Target, the Mlr6145 protein from Brucellaceae (possibly a single domain of it): MSVQSIIDSVALKTGIDSAVAERVAGIMFSVVQHERPDLAARLFDKIPGAAELANANDVMARSTEGGLLSWVANAAGSVAGERIGALLKGLAALKAIGLTMEQIRQVGLHALSHIRELDDLLADEIKEHFRKLKARFGL

Starting design, a 64-residue minibinder: SIENWTPEDLKDKDKIAIAAAAAYIEKNGPGLPPSEKLRIVKKYRKAAKGMTLKELFKLYMKLI

Structure prediction before any mutation:
């Protein structure tokens, strides 16, 4: 299963434009990579092209928003915690694309469904990671 | 509260406060002078000390 087949399936199921779905998937993979690199390594081994897509949409490398946060962090102390910083920037990037929280949830559910077909345990671990974040932050 | 006593929670609150201030600035004053942007960041960081993680994250989600 290639990353392109996941993108095409998610775009079809959610009604989101394919180019937008590609960016969304890249952002989501980038967040997983920064929060749980151990899980991301397993995921990328099973989905050819996913690592490249995550790197192309690296939420921690965005210069425009990262530029503002970077100069603020230098003046006020570090803001760049890889885990929480990636989540915050990922949500901001998804919102900036114009997705509603419902659309983000649906994309996540469809992506998780594809991951479950590849590795049921990996899907459970990813699901549990985000469940803990939602509980901690009140999502 | 217990959140104010753990170093991890205090660190996460400060990061969310800075991100919230950045989101506010992006929408309301991207052209503001750096001194005003820093003042806004300091205001958000100060306000966050009186908030829980959940309250602060909710604020961030409203701002982005």
């Amino acid at each position: 299963m290639s990353v392109q087949s996941i993108i095409d399936s998610v775009a079809l199921k959610t009604g989101i434009d394919s180019a937008v779905a590609e960016r969304v998937a890249g952002i989501m993979f980038s967040v997983v990579q920064h929060e749980r690199p151990d899980l991301a390594a397993r995921l990328f081994d099973k989905i050819p092209g996913a690592a490249e897509l995550a790197n192309a949409n690296d939420v921690m490398a965005r210069s425009t928003e990262g530029g503002l946060l970077s100069w603020v962090a230098n003046a006020a102390g570090s803001v760049a915690g890889e885990r929480i910083g990636a989540l915050l920037k990922g949500l901001a990037a998804l919102k900036a694309i114009g997705l509603t929280m419902e659309q983000i949830r649906q994309v996540g559910l469809h992506a998780l469904s594809h991951i479950r077909e590849l590795d049921d345990l990996l899907a459970d671990e990813i699901k549990e990671h985000f469940r803990k974040l939602k509980a901690r932050f009140g999502l | 509260s217990i959140e104010n006593w753990t170093p991890e929670d205090l660190k996460d609150k400060d990061k969310i406060a800075i991100a919230a201030a950045a989101a506010y600035i992006e929408k309301n004053g991207p052209g503001l002078p750096p001194s005003e942007k820093l003042r806004i960041v300091k205001k958000y960081r100060k306000a966050a000390k009186g908030m829980t993680l959940k309250e602060l994250f909710k604020l961030y989600m409203k701002l982005i």

The site is largely helical and nonpolar. It includes the target's L68, W71 and V72, a stretch from I84 to K95, M101, and R136 to L139 at the chain's end. The binder meets it mainly with helices 1 and 3. Below, residues numbered up to 64 are the binder's, and higher numbers are the target's. Every structure and binding outcome described here is computed, not measured.

## Mutant 1: E8->D

E8, in helix 1, only grazes the target's R136. Shortening it makes no appreciable difference to predicted binding, so the parent sequence stays. D8 still grazes R136, and the binder's A22 and K37 lose contact with L68 and W71, respectively.

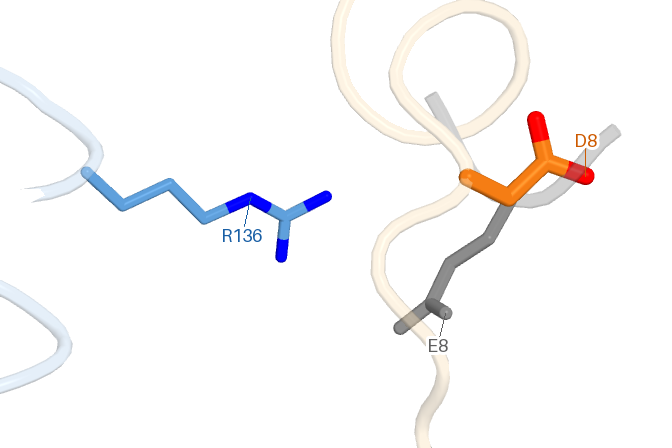
E8->D beside R136, with the old side chain gray, the new one orange and target residues blue. Dashes in these pictures mark polar contacts in a single prediction; some don't hold up in repeat predictions, and the text doesn't count them.

## Mutant 2: K15->I

K15, in helix 1, lies against the target's V79 and I84. The calculation favors isoleucine, and this mutant becomes the parent sequence. I15 contacts G81 and I84, a nonpolar surface that probably suits an uncharged side chain better than lysine.

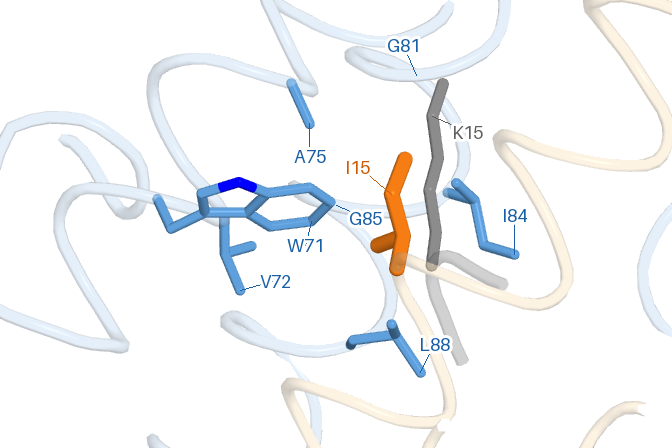
K15->I among the target's V72, A75, G81, I84 and L88.

## Mutant 3: I15->H

Histidine replaces the isoleucine resting on G81 and I84. The model rates the two about equally, and I15 stays. H15 keeps those neighbors and adds A80, suggesting that the position can accept a somewhat polar ring.

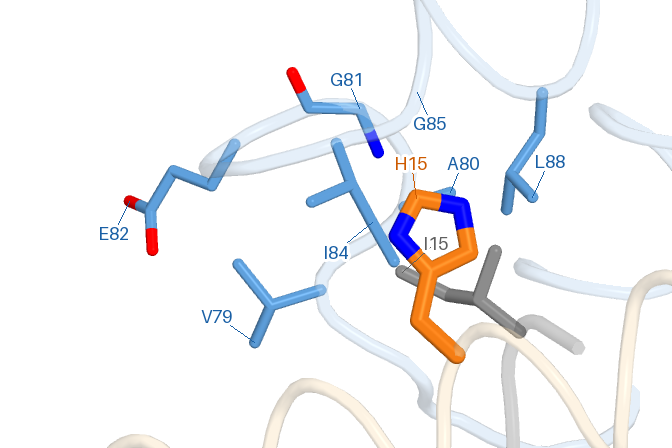
I15->H near the target's A80, G81 and I84.

## Mutant 4: I64->Q

The binder's last residue, I64, nestles against L91, A92 and K95. Glutamine is expected to hurt badly and is dropped. The model cannot place this mutant confidently, perhaps because an amide is a poor cover for that largely hydrocarbon patch.

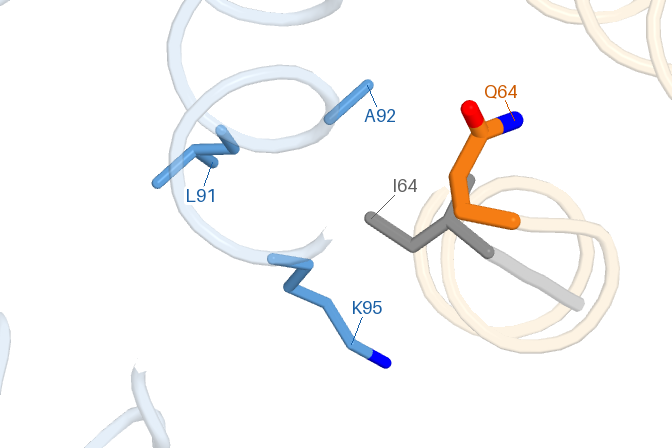
I64->Q with the target's L91, A92 and K95.

## Mutant 5: Y60->M

Y60, in helix 3, leans on L88 and hydrogen bonds to its backbone. By the model, the methionine mutant is far less likely to bind, so Y60 stays. No reliable pose emerges. Methionine has neither the ring nor the hydroxyl, and either loss could be responsible.

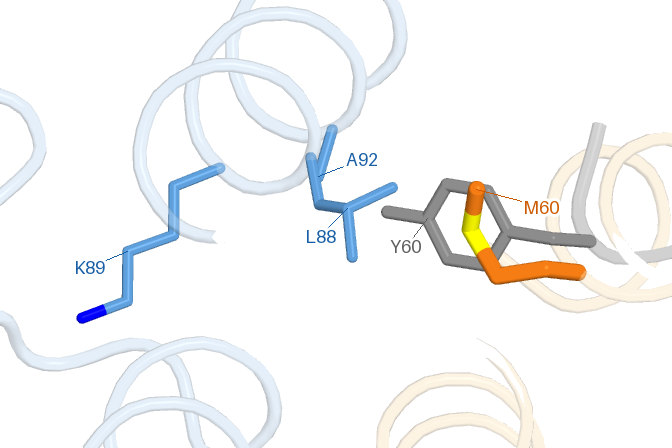
Y60->M with the target's L88, K89 and A92.

## Mutant 6: M61->Q

M61, in helix 3, touches L91 and M101. The calculation is roughly indifferent to glutamine, and the parent sequence is retained. Q61 merely brushes K95, M101 and L139, so methionine's packing here seems dispensable.

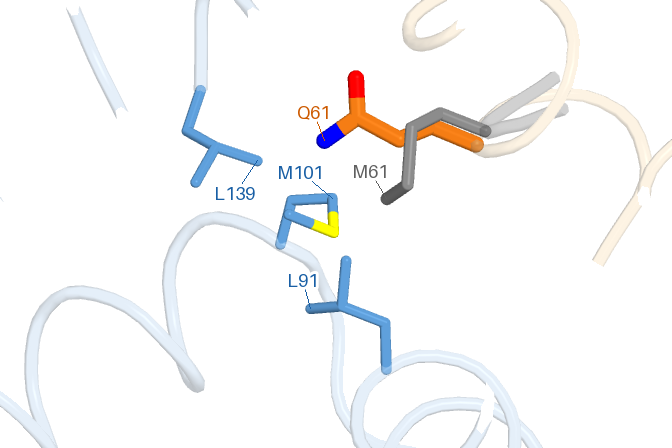
M61->Q near the target's L91, M101 and L139.

## Mutant 7: D12->F/I64->V

D12, in helix 1, contacts I84 and forms a salt bridge with R136, while I64 covers L91, A92 and K95. The pair is disfavored by the calculation and set aside. F12 lies against A80, I84, R136 and F137 but cannot form the salt bridge, and the shorter V64 retains only A92. Either loss could explain the result.

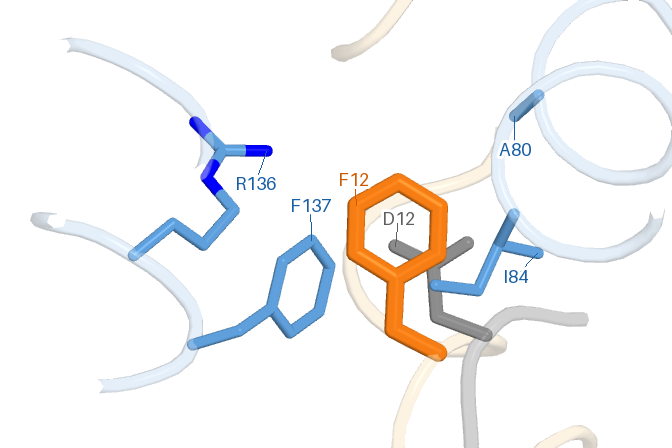
D12->F with the target's A80, I84, R136 and F137.

## Mutant 8: I15->M

Methionine takes the place of I15 against G81 and I84. Predicted binding hardly moves, and isoleucine remains. M15 also reaches A75 and A76, while the binder's I16 loses I84. As with histidine, a wider reach brings no evident gain.

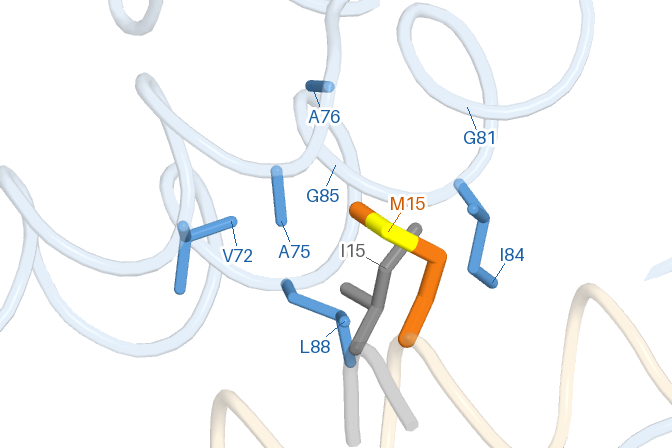
I15->M near the target's A75, A76, G81 and I84.

## Mutant 9: I16->W

I16, in helix 1, sits among I84, L88 and F137. Tryptophan is strongly disfavored by the calculation and is not kept. The binder's placement becomes uncertain, plausibly because the bulky indole does not fit this hydrophobic space.

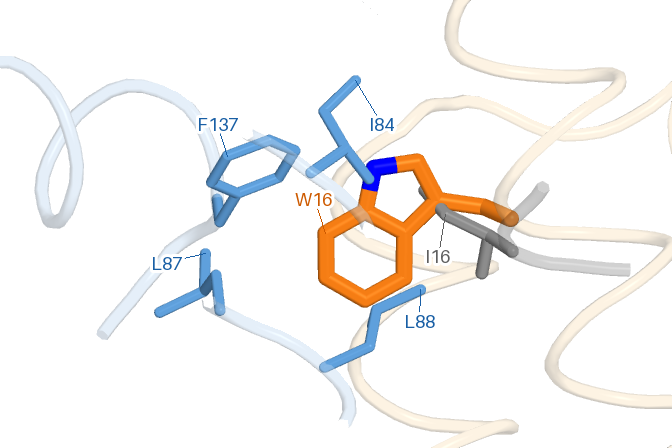
I16->W among the target's I84, L87, L88 and F137.

## Mutant 10: I18->M

I18, in helix 1, makes glancing contact with W71 and V72. Methionine is expected neither to help nor to hurt, so I18 stays. M18 skims V72 and A75, apparently too lightly to matter, although the binder's A22 and I25 gain contacts with L69 and L68, respectively.

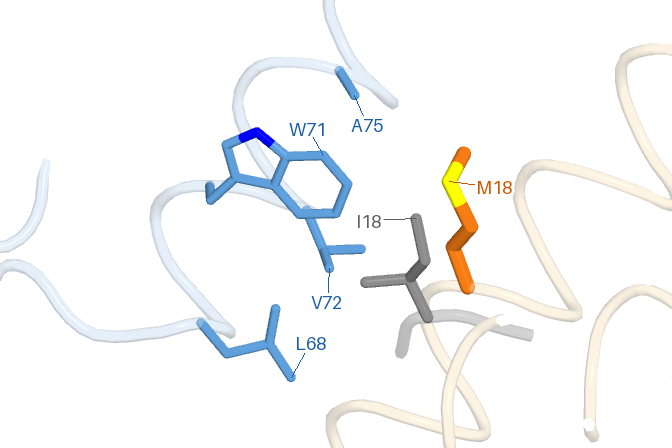
I18->M near the target's W71, V72 and A75.

## Mutant 11: L53->V

L53, in helix 3, rests on R136 and F137. The valine mutant is about as likely to bind, by the model, and is not adopted. V53 keeps only F137, while the binder's K54 gains a hydrogen bond to the A135 backbone, which may offset the loss.

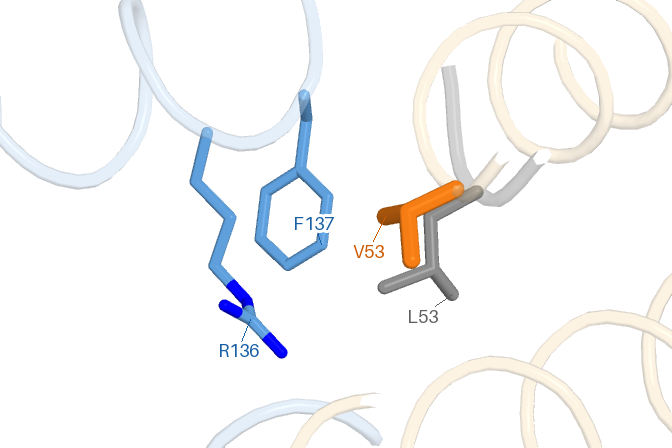
L53->V beside the target's R136 and F137.

## Mutant 12: F57->Q

F57, in helix 3, is surrounded by L87, L88, L91, F137 and L139. Glutamine is expected to hurt severely, and F57 stays. The prediction yields no trustworthy pose. Burying an amide in this pocket would probably strip away its water without supplying new hydrogen-bond partners.

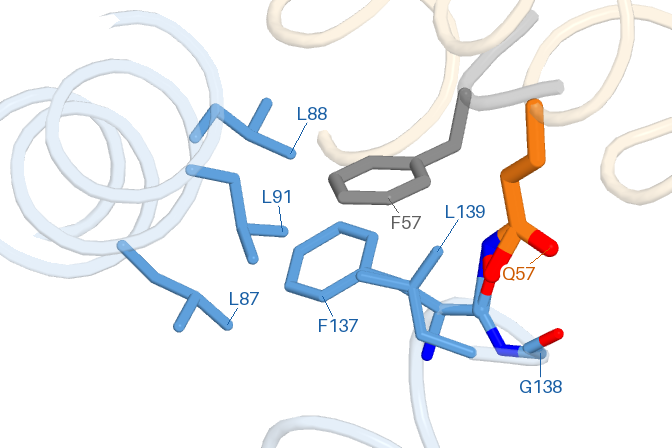
F57->Q among the target's L87, L88, L91, F137 and L139.

## Mutant 13: I15->Y/L53->F

Aromatic rings replace I15, which touches G81 and I84, and L53, which touches R136 and F137. By the model, this mutant is less likely to bind, and it is discarded. Y15 adds A80, G85 and L88, and F53 keeps leucine's partners, but the binder's F57 loses L87 and its M61 loses M101. The added bulk may disturb helix 3, though neither substitution can be singled out.

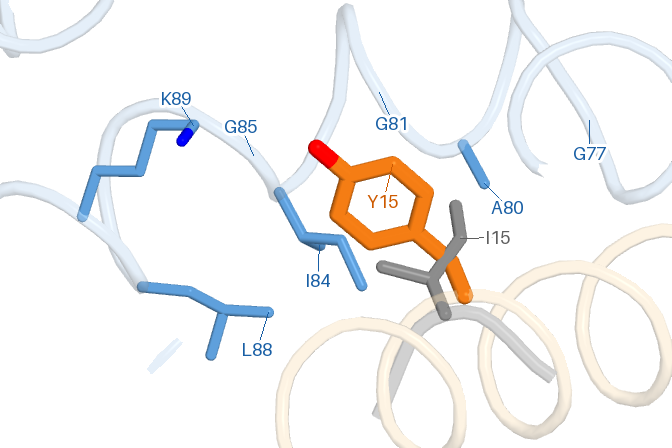
I15->Y near the target's A80, G81, I84, G85 and L88.

## Mutant 14: F57->M

Methionine replaces F57 in the pocket of L87, L88, L91, F137 and L139. This substitution is expected to help and enters the parent sequence. M57 contacts only L88, F137 and L139, so the gain does not come from touching more residues. A flexible chain may settle more easily than a rigid ring while remaining nonpolar, unlike glutamine.

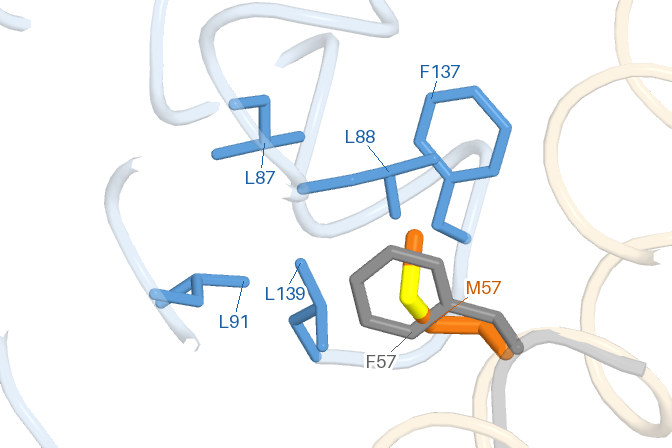
F57->M among the target's L87, L88, L91, F137 and L139.

## Mutant 15: A19->H

A19, in helix 1, scarcely reaches V72 and L88. Histidine is favored by the calculation and carried forward. H19 lies against L69, L88 and K89, and the pose shifts, bringing the binder's D12 onto F137, L38 onto W71 and V41 onto V72. The ring probably fills space that alanine leaves empty, though the repositioning may also contribute.

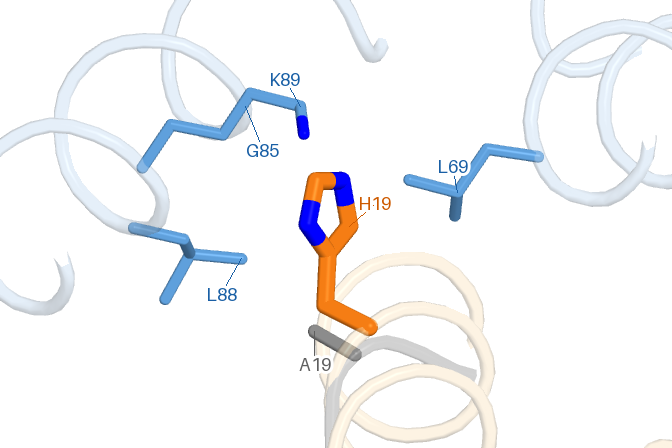
A19->H with the target's L69, G85, L88 and K89.

## Mutant 16: W5->D/M61->I

W5, in a loop, has no lasting contact with the target. M61 touches L91 and M101, and its backbone hydrogen bonds to K95. The double mutant is more likely to bind, by the model, and becomes the parent sequence. D5 also lacks a lasting contact, while I61 meets M101 and L139. In helix 1, I15 gains E82, and I18 gains A76 and V79. A better fit at 61 is plausible, but an indirect effect of D5 cannot be excluded.

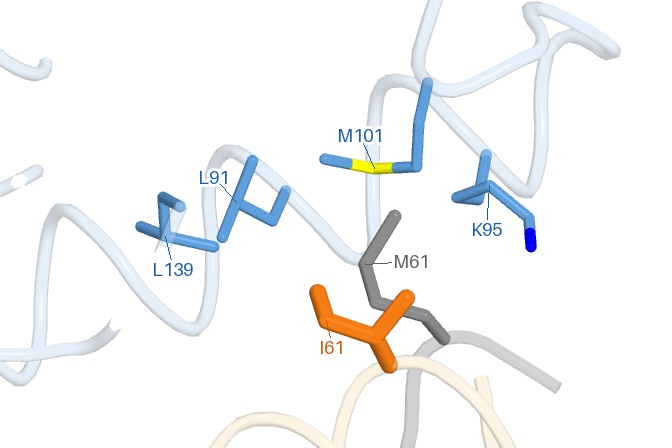
M61->I with the target's L91, K95, M101 and L139.

## Mutant 17: L38->Y

L38, in helix 2, rests on W71. Tyrosine leaves predicted binding essentially unchanged, and leucine stays. Y38 only brushes A75, suggesting that the contact between L38 and W71 is not essential.

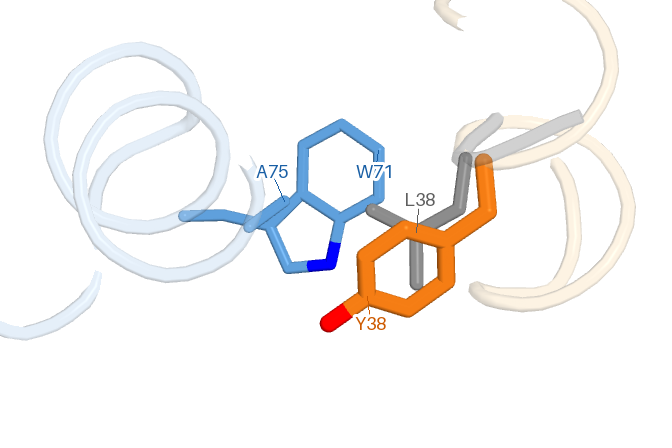
L38->Y near the target's W71 and A75.

## What the predictions favor

The best design is mutant 16, which carries W5->D/K15->I/A19->H/F57->M/M61->I. It has a confidently modelled interface and is predicted to be far more likely to bind than the starting design.

Its sequence: SIENDTPEDLKDKDIIAIHAAAAYIEKNGPGLPPSEKLRIVKKYRKAAKGMTLKELMKLYIKLI

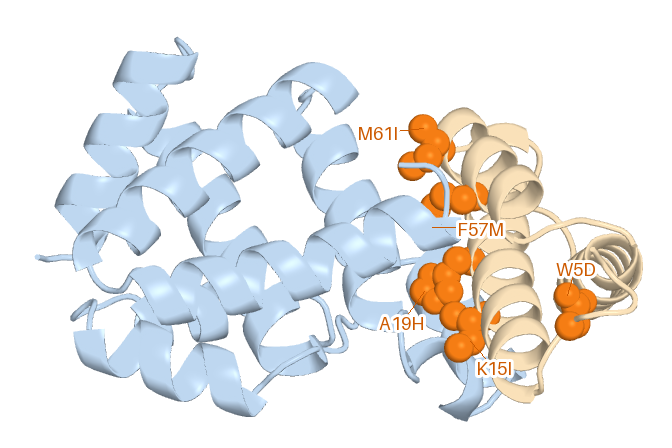
The whole final complex, with the target pale blue, the binder pale orange and side chains that differ from the start as orange spheres.

The predictions favor nonpolar side chains of moderate size around the target's L88 and F137: isoleucine at binder position 16, and methionine over phenylalanine at 57. They also favor Y60, with its hydrogen bond to the L88 backbone, and I64 over the L91, A92 and K95 patch.

In helix 1, position 15 does better with isoleucine than lysine, and histidine or methionine serves about equally. Position 19 prefers histidine to alanine, and in the final model H19 hydrogen bonds to the A80 backbone. Salt bridges link the binder's D9 to R136, K11 to E82, and D12 to R83 and R136, although none is tested alone. Positions 8, 18, 38, 53 and 61 each tolerate a substitution, and I61 is favored in combination with D5.

The clearest things to avoid, by the model, are glutamine at 57 or 64, tryptophan at 16 and methionine at 60. The pairs D12->F/I64->V and I15->Y/L53->F are also disfavored. This target appears to reward a well-matched side chain more than one that simply touches more residues.